Side-chain substitutions in a minibinder against a BlaI/MecI/CopY family regulator

The target was a BlaI/MecI/CopY family transcriptional regulator from Cellvibrionales. Its site was largely helical, with aliphatic and aromatic side chains interspersed with charged ones.

Target sequence: MKHRSQSNTLPQLGELELSVLRLLWECPEQEAKNIWQALPQAERLSLNTVQSTLERLHRKQLLHRHKKGRAYFYRPALERGEFLGKLLGGVIAKVHTGTLSPILSGFVDFADNISEESLTELEQLIAAKKQKRQVAP

The starting binder had 63 residues in three helices: SFYDAFFDVLLEVLKHKEDTFEEQKELAQRELKRKYENGEISKIEALILMLMYSLIIYVQNNS

Backbone model:
């Protein structure tokens, strides 16, 4: 199921697309050949595949490009923080119709796993909030 | 860094996009715990990131 290119396509972002974005956040203004040469050997692909990936990212408005001589040079359209913000914005818009329980369950499980005191702290916070609610003017 | 941890975990989740959403949640939990234990992120950063991944994975399951 495909959504529009903006925030709704971020779960559809491919592994190679993310790798290319991360390279360009570190070293903006690169042509396809330089990006292709910088990719890890495990993701070693043809230059044509890298060019297609860059075109997809451009079509998704995640990259800008300009022509310099015979080649396009690409740069991120969004800073890392802006990209993260758009990803979360799309996610939050989709969750508003459901319950928070599955989301909170995963978070509580993790908090318990990294600290023995987390559940006790959560219990105390919940109890304090309930007491505060009961004395509201 | 916070951003590095976020995108590292996202890459791992994308590598395992065929997994169930419970398996993807467990993957994110393991990766974030490892990064916290290695000192790559603080406790607060790990908690924020896990909340963010709980949201992302929930939406993936409901689309």
């Amino acid at each position: 199921m495909k959504h529009r290119s903006q925030s709704n396509t971020l779960p559809q972002l491919g592994e190679l697309e993310l790798s290319v974005l991360r390279l360009l956040w570190e070293c903006p203004e690169q042509e396809a050949k330089n990006i292709w040469q910088a990719l890890p050997q495990a993701e070693r692909l043809s230059l044509n595949t890298v060019q297609s990936t860059l075109e997809r990212l451009h079509r998704k408005q995640l990259l800008h490009r300009h022509k310099k001589g015979r080649a396009y040079f690409y740069r991120p359209a969004l800073e890392r923080g802006e990209f993260l913000g758009k990803l979360l914005g799309g996610v939050i818009a989709k969750v508003h119709t459901g319950t928070l329980s599955p989301i909170l369950s995963g978070f509580v499980d993790f908090a318990d796993n990294i600290s023995e005191e987390s559940l006790t702290e959560l219990e105390q916070l919940i109890a304090a909030k309930k007491q505060k609610r009961q004395v509201a003017p | 860094s916070f951003y590095d941890a976020f995108f590292d975990v996202l890459l791992e989740v994308l590598k395992h996009k065929e997994d169930t959403f419970e398996e993807q949640k467990e993957l994110a939990q393991r990766e974030l715990k490892r990064k916290y234990e290695n000192g790559e992120i603080s406790k607060i950063e790990a908690l924020i990131l896990m909340l963010m991944y709980s949201l992302i994975i929930y939406v993936q399951n409901n689309s």

Binder helix 1 lay against target L18, R22, R80 and L84, helix 2 against target F110 and I114, and helix 3 along target residues from L84 to S115. Each variant was made from, and compared with, the best design so far, called the working design. All structures and binding effects were computed, and would need confirming by experiment.

The first variant, L11E+Q29K+S54G, kept predicted binding about steady. Binder E11 retained contact with target L18 and exchanged contact with E15 for a hydrogen bond to S19 and a salt bridge to R22. Binder K29 lost the hydrogen bond to the target's G106 backbone, and binder G54 scarcely reached target I103. Gains and losses may have cancelled, and the variant was not kept.

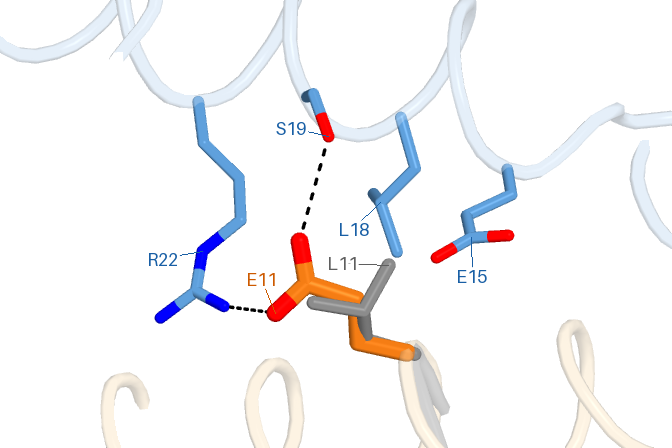
L11E beside target E15, L18, S19 and R22, with the old side chain gray, the new one orange and target residues blue. The close-ups each come from a single predicted structure, whose polar contacts are dashed; a bond that most other predictions lack is treated as absent in the text.

The Y3E+T20S+Q29K variant was predicted to associate about as readily as the working design. Binder Y3 had rested against target R80, G81 and L84. Glutamate gave up L84 but formed a salt bridge with R80 and a hydrogen bond to the G81 backbone, perhaps a fair exchange. Binder position 20 had no steady target contact either way. The working design stayed.

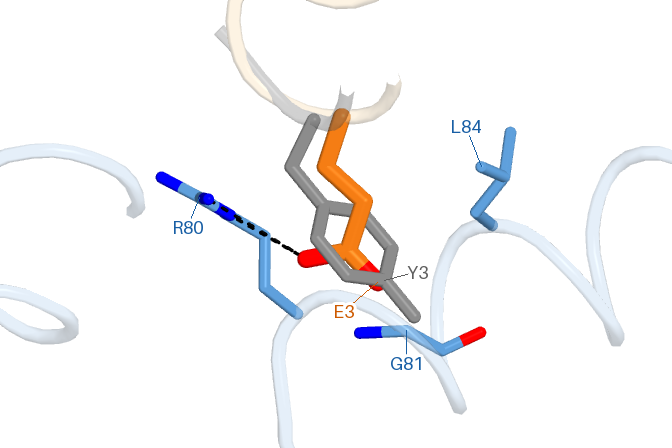
Y3E beside target R80, G81 and L84.

The F7L+K33L+L47A+L51F variant was computed to bind less tightly and was dropped. It could not be placed reliably on the target, so only the old contacts offered clues. Binder F7 had sat among target L18, R22, W25, R80 and F83, and binder L47 among target F107, F110, A111 and I114. Shrinking such enclosed side chains may have left cavities, although no substitution was isolated.

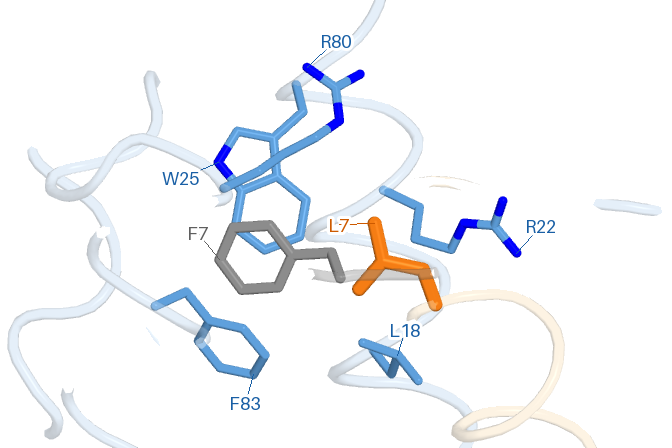
F7L beside target L18, R22, W25, R80 and F83.

With S54L, the binder was expected to bind more tightly. Serine in helix 3 had touched only target I103, whereas leucine also reached G106 and F107. Glycine leaves room on a helix surface, and the larger nonpolar side chain probably filled it. Binder V59 also gained contact with target V95. S54L entered the working design.

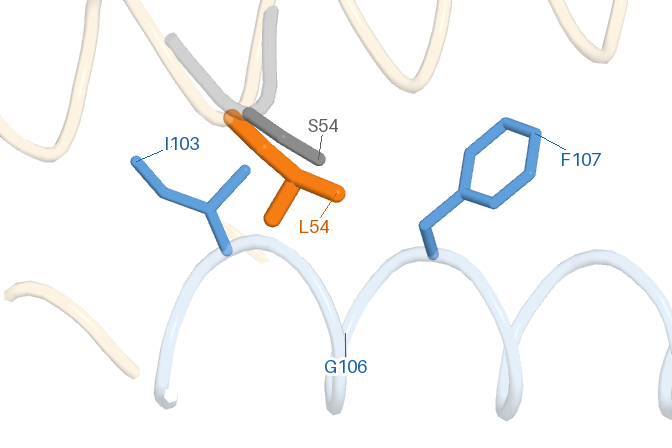
S54L beside target I103, G106 and F107.

For Y3E+F21E+L32A+N62T, the prediction was weakened binding. Binder E3 formed a salt bridge with target R80, but binder E21 lost the phenylalanine's contact with target P102, and binder A32 offered target F110 less surface. Helix 3 also lost contacts at target V95, P102 and I103. Since Y3E had been tolerated earlier, the helix 2 substitutions seemed likelier causes. None was retained.

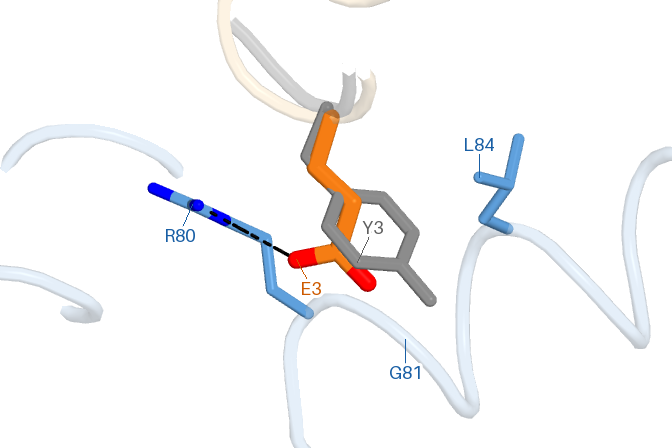
Y3E with target R80, G81 and L84.

Here F7L+F21P+L55F+N62H lowered predicted binding sharply and was set aside. Binder L7 no longer reached target L18 or R80, and the salt bridge from binder D4 to target R80 disappeared. Binder P21 lost target P102, while binder F55 exchanged target V95 for L100. The repeated setbacks suggested that the binder's aromatic rings at 7 and 21 were useful, without separating their contributions.

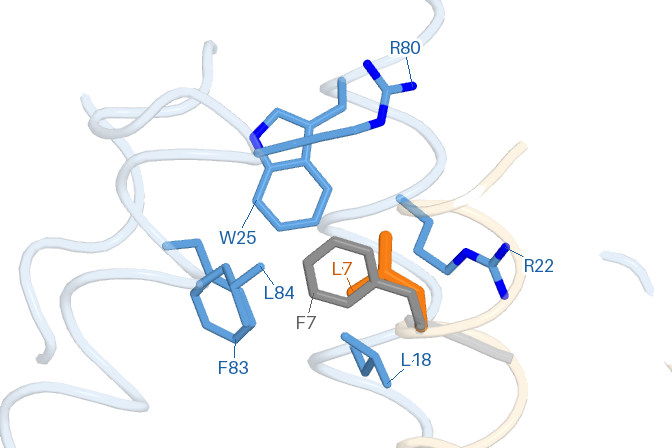
F7L beside target L18, R22, W25, R80, F83 and L84.

The S63Q variant was modelled as associating about as readily as the working design. The binder's terminal serine had made no steady contact, and glutamine only grazed target K94, probably too little to matter at a chain end. Serine was retained.

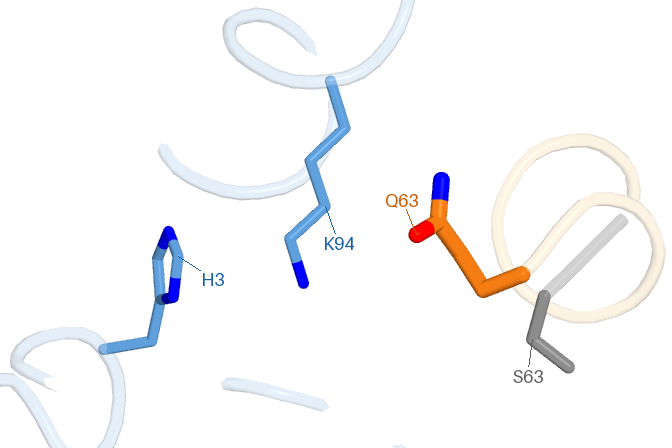
S63Q with target H3 and K94.

The M50Q variant was predicted to bind less tightly. Both side chains reached from helix 3 to target F110, but a polar amide is costlier to remove from water than methionine and probably suited the aromatic surface less well. Binder L14 also lost target E15, although that had happened without penalty with S63Q. Methionine stayed.

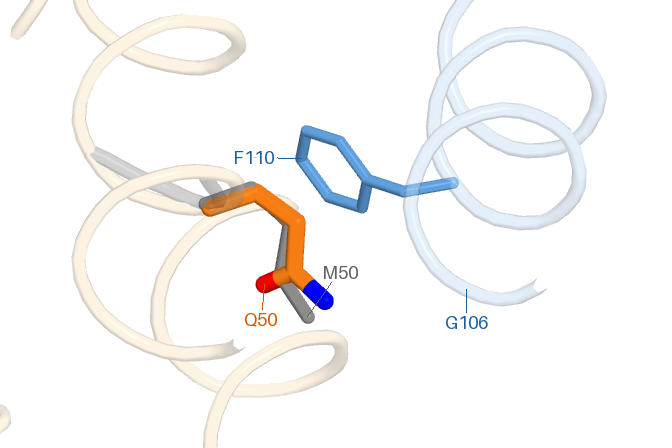
M50Q beside target G106 and F110.

With Y53L+I56M+Q60L, tighter binding was expected. In helix 3, I56 had touched target L10 and L88, while the longer, flexible methionine met target L87, L88 and V91. Binder position 53 had no steady target contact before or after, and position 60 lost its contact with target L10. A better fit of methionine to the aliphatic patch was plausible but not isolated. All three substitutions were carried forward.

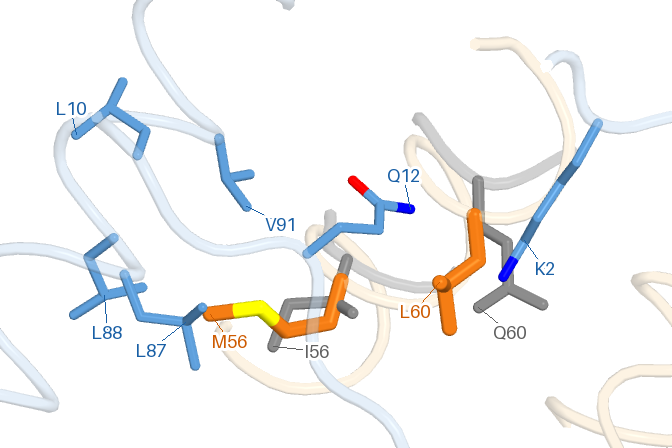
I56M and Q60L with target K2, L10, Q12, L87, L88 and V91.

For D8N+K43E+L51K, computed binding was greatly weakened, and no reliable bound arrangement emerged. The substitutions removed the binder charge paired with target R22, reversed the charge beside target S115, and put lysine where leucine had met target F107. Repulsion from nearby target glutamates or burial of the new lysine could have contributed. The variant was discarded.

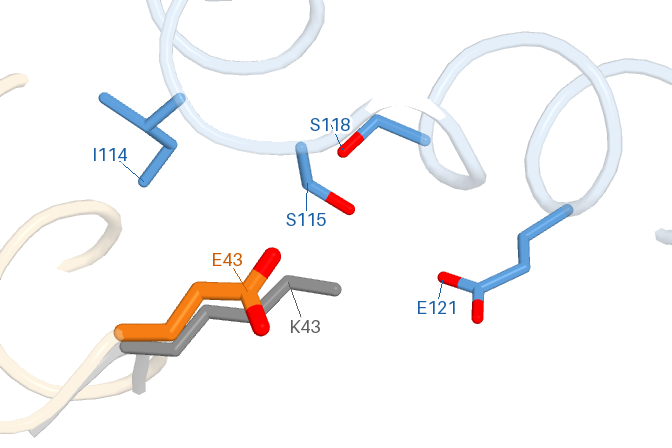
K43E, with the variant laid onto the earlier design's pose, beside target I114, S115, S118 and E121.

Here Y3E+D8E+L14E+M56Y lowered predicted binding substantially and was not kept. Binder L14 had touched target L13, E15 and L18, whereas glutamate kept only L18 and may have been repelled by E15. Binder E8 lost the salt bridge to target R22 despite conserving the charge, and binder Y56 met target L87 but no longer L88 or V91. Any of these losses could have mattered.

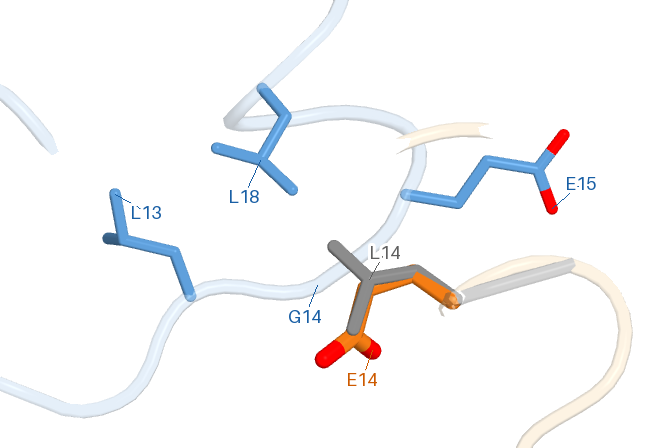
L14E beside target L13, G14, E15 and L18.

The D4N+L10F+K17M+Y58H variant was predicted to associate far less readily and was dropped. Binder F10 still met target L18, and binder H58 still met target I103, while binder N4 removed a like-charge pairing with target E26. Elsewhere, binder L14 lost target L13 and binder M56 lost target L88. These modest shifts did not readily explain so large a decline.

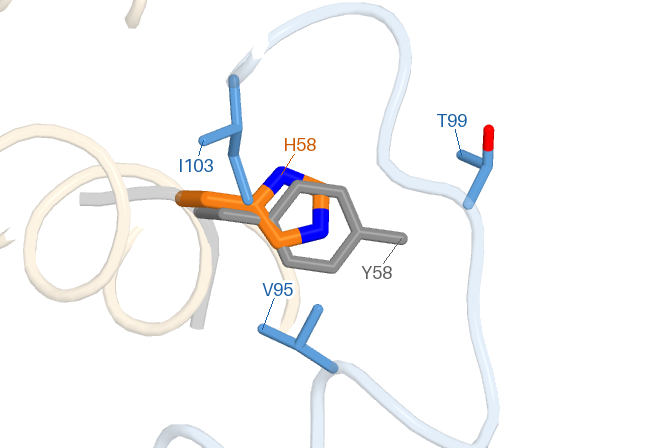
Y58H beside target V95, T99 and I103.

The D19L variant was computed to bind less tightly. Neither side chain at this binder loop position made steady target contact, so the interface offered no explanation. Aspartate often stabilizes turns and may have supported the binder's own shape. It was retained.

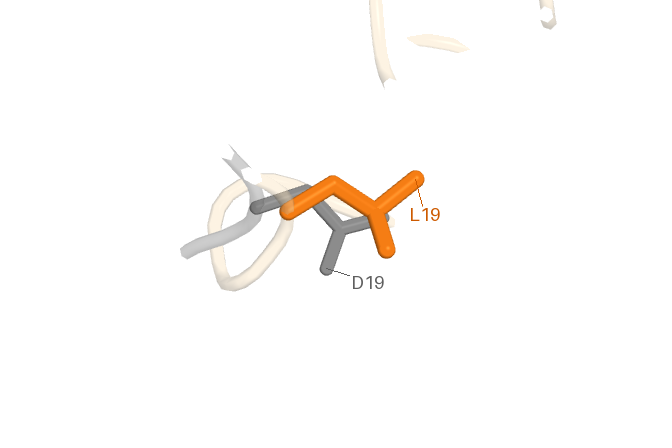
D19L, with no target residue close enough to be drawn.

With K25R, the binder was expected to bind about as tightly as before. Both positive side chains in helix 2 only brushed target G106 and D109. Binder Q29 lost its hydrogen bond to the target's G106 backbone, apparently at little cost. The working design was unchanged.

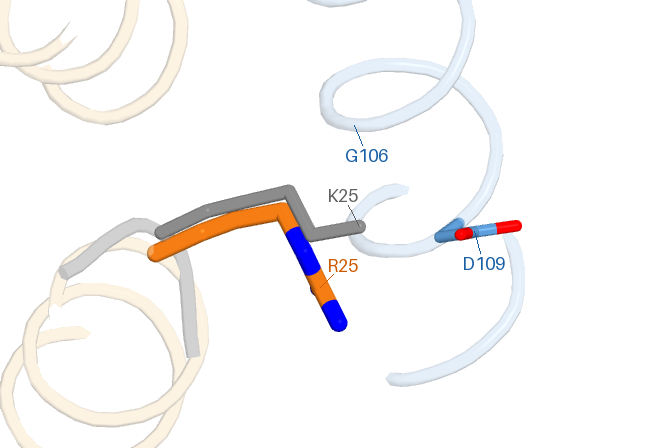
K25R beside target G106 and D109.

For Y3E+K25R+L27I+A28V, the prediction was improved binding. Binder E3 kept only target R80, but binder F7 gained target R80 and L84, and binder L10 gained the target's L10. Binder R25 stayed marginal, and positions 27 and 28 made no steady target contact. Because K25R alone had been neutral and Y3E had accompanied no earlier gain, L27I and A28V may have helped by adjusting the binder's internal packing, though this was not isolated. All four were adopted.

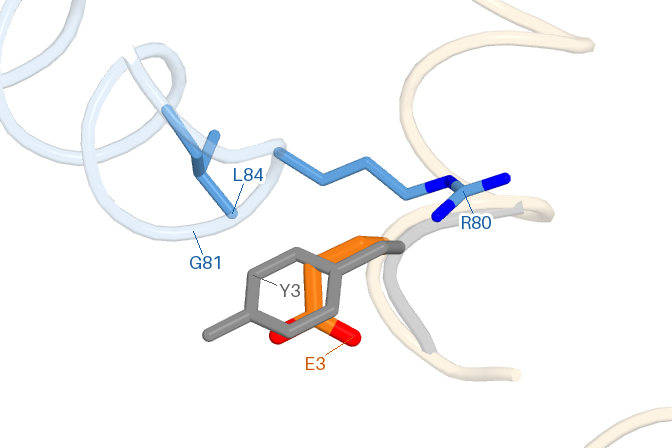
Y3E near target R80, G81 and L84.

Here L11K+Q29V+Y58M lowered predicted binding steeply and was rejected. Binder K11 formed a salt bridge with target E43 but gave up the leucine's contacts with target E15 and L18. The tolerated glutamate at this position had kept L18, so losing that contact, or bringing positive charge near target R22, may have hurt. Binder V29 still met target F110 and binder M58 met target V95 and I103, but neither could be excluded as a cause.

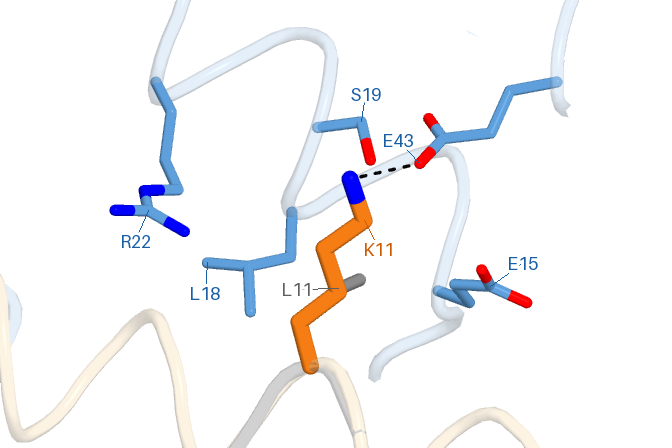
L11K with target E15, L18, S19, R22 and E43.

The D8E+L14A+R25E variant was predicted to associate far less readily, and its placement on the target was uncertain. Alanine removed most of the side chain that had met target L13, E15 and L18. D8E had earlier coincided with a lost salt bridge to target R22, and R25E would bring negative charge near target D109. Each was a possible cause, and none was kept.

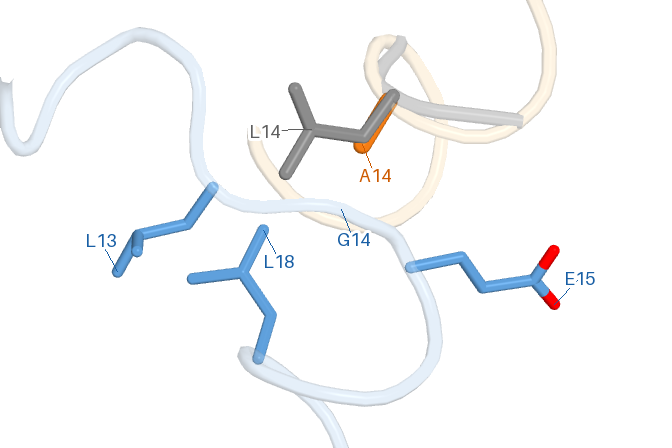
L14A beside target L13, G14, E15 and L18.

The best design overall carried Y3E+K25R+L27I+A28V+Y53L+S54L+I56M+Q60L. It was predicted to bind far better than the starting binder, and its interface was modelled with confidence.

Final sequence: SFEDAFFDVLLEVLKHKEDTFEEQREIVQRELKRKYENGEISKIEALILMLMLLLMIYVLNNS

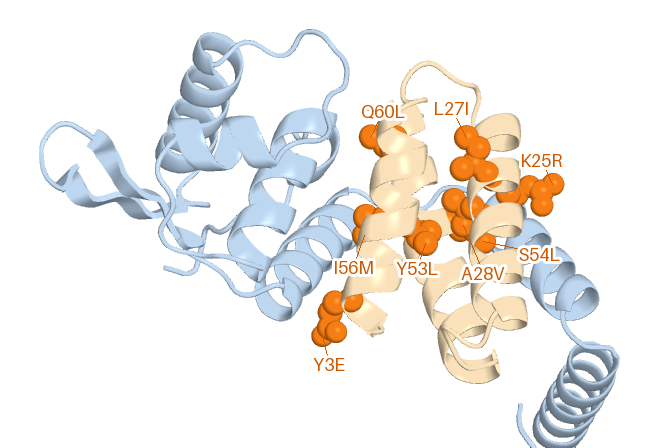
The whole final complex, with the target pale blue, the binder pale orange and side chains that differ from the start as orange spheres.

Overall, the predictions favored broad nonpolar coverage of this target. On binder helix 1, aromatic F7 occupied the patch around target L18, W25 and F83, with binder leucines 10, 11 and 14 also covering target L18. On helix 3, binder L47, M50, L51 and L54 covered the target surface from I103 to I114, while binder M56 met target L87, L88 and V91. The clearest interface evidence, from single substitutions, favored leucine over serine at 54 and methionine over glutamine at 50.

Around this core, the favored designs kept binder F21 against target P102, a short acidic D8 opposite target R22, and a positive K43 near target S115 and E117, although these preferences rested on combined substitutions. Binder positions 3, 29 and 63 tolerated some polar replacements. The predictions argued against variants that shrank binder F7, L14 or L47, put charge at 14 or 51, placed lysine at 11, or replaced Y58. They also disfavored leucine in place of the binder's loop residue D19, even though it made no steady contact with the target.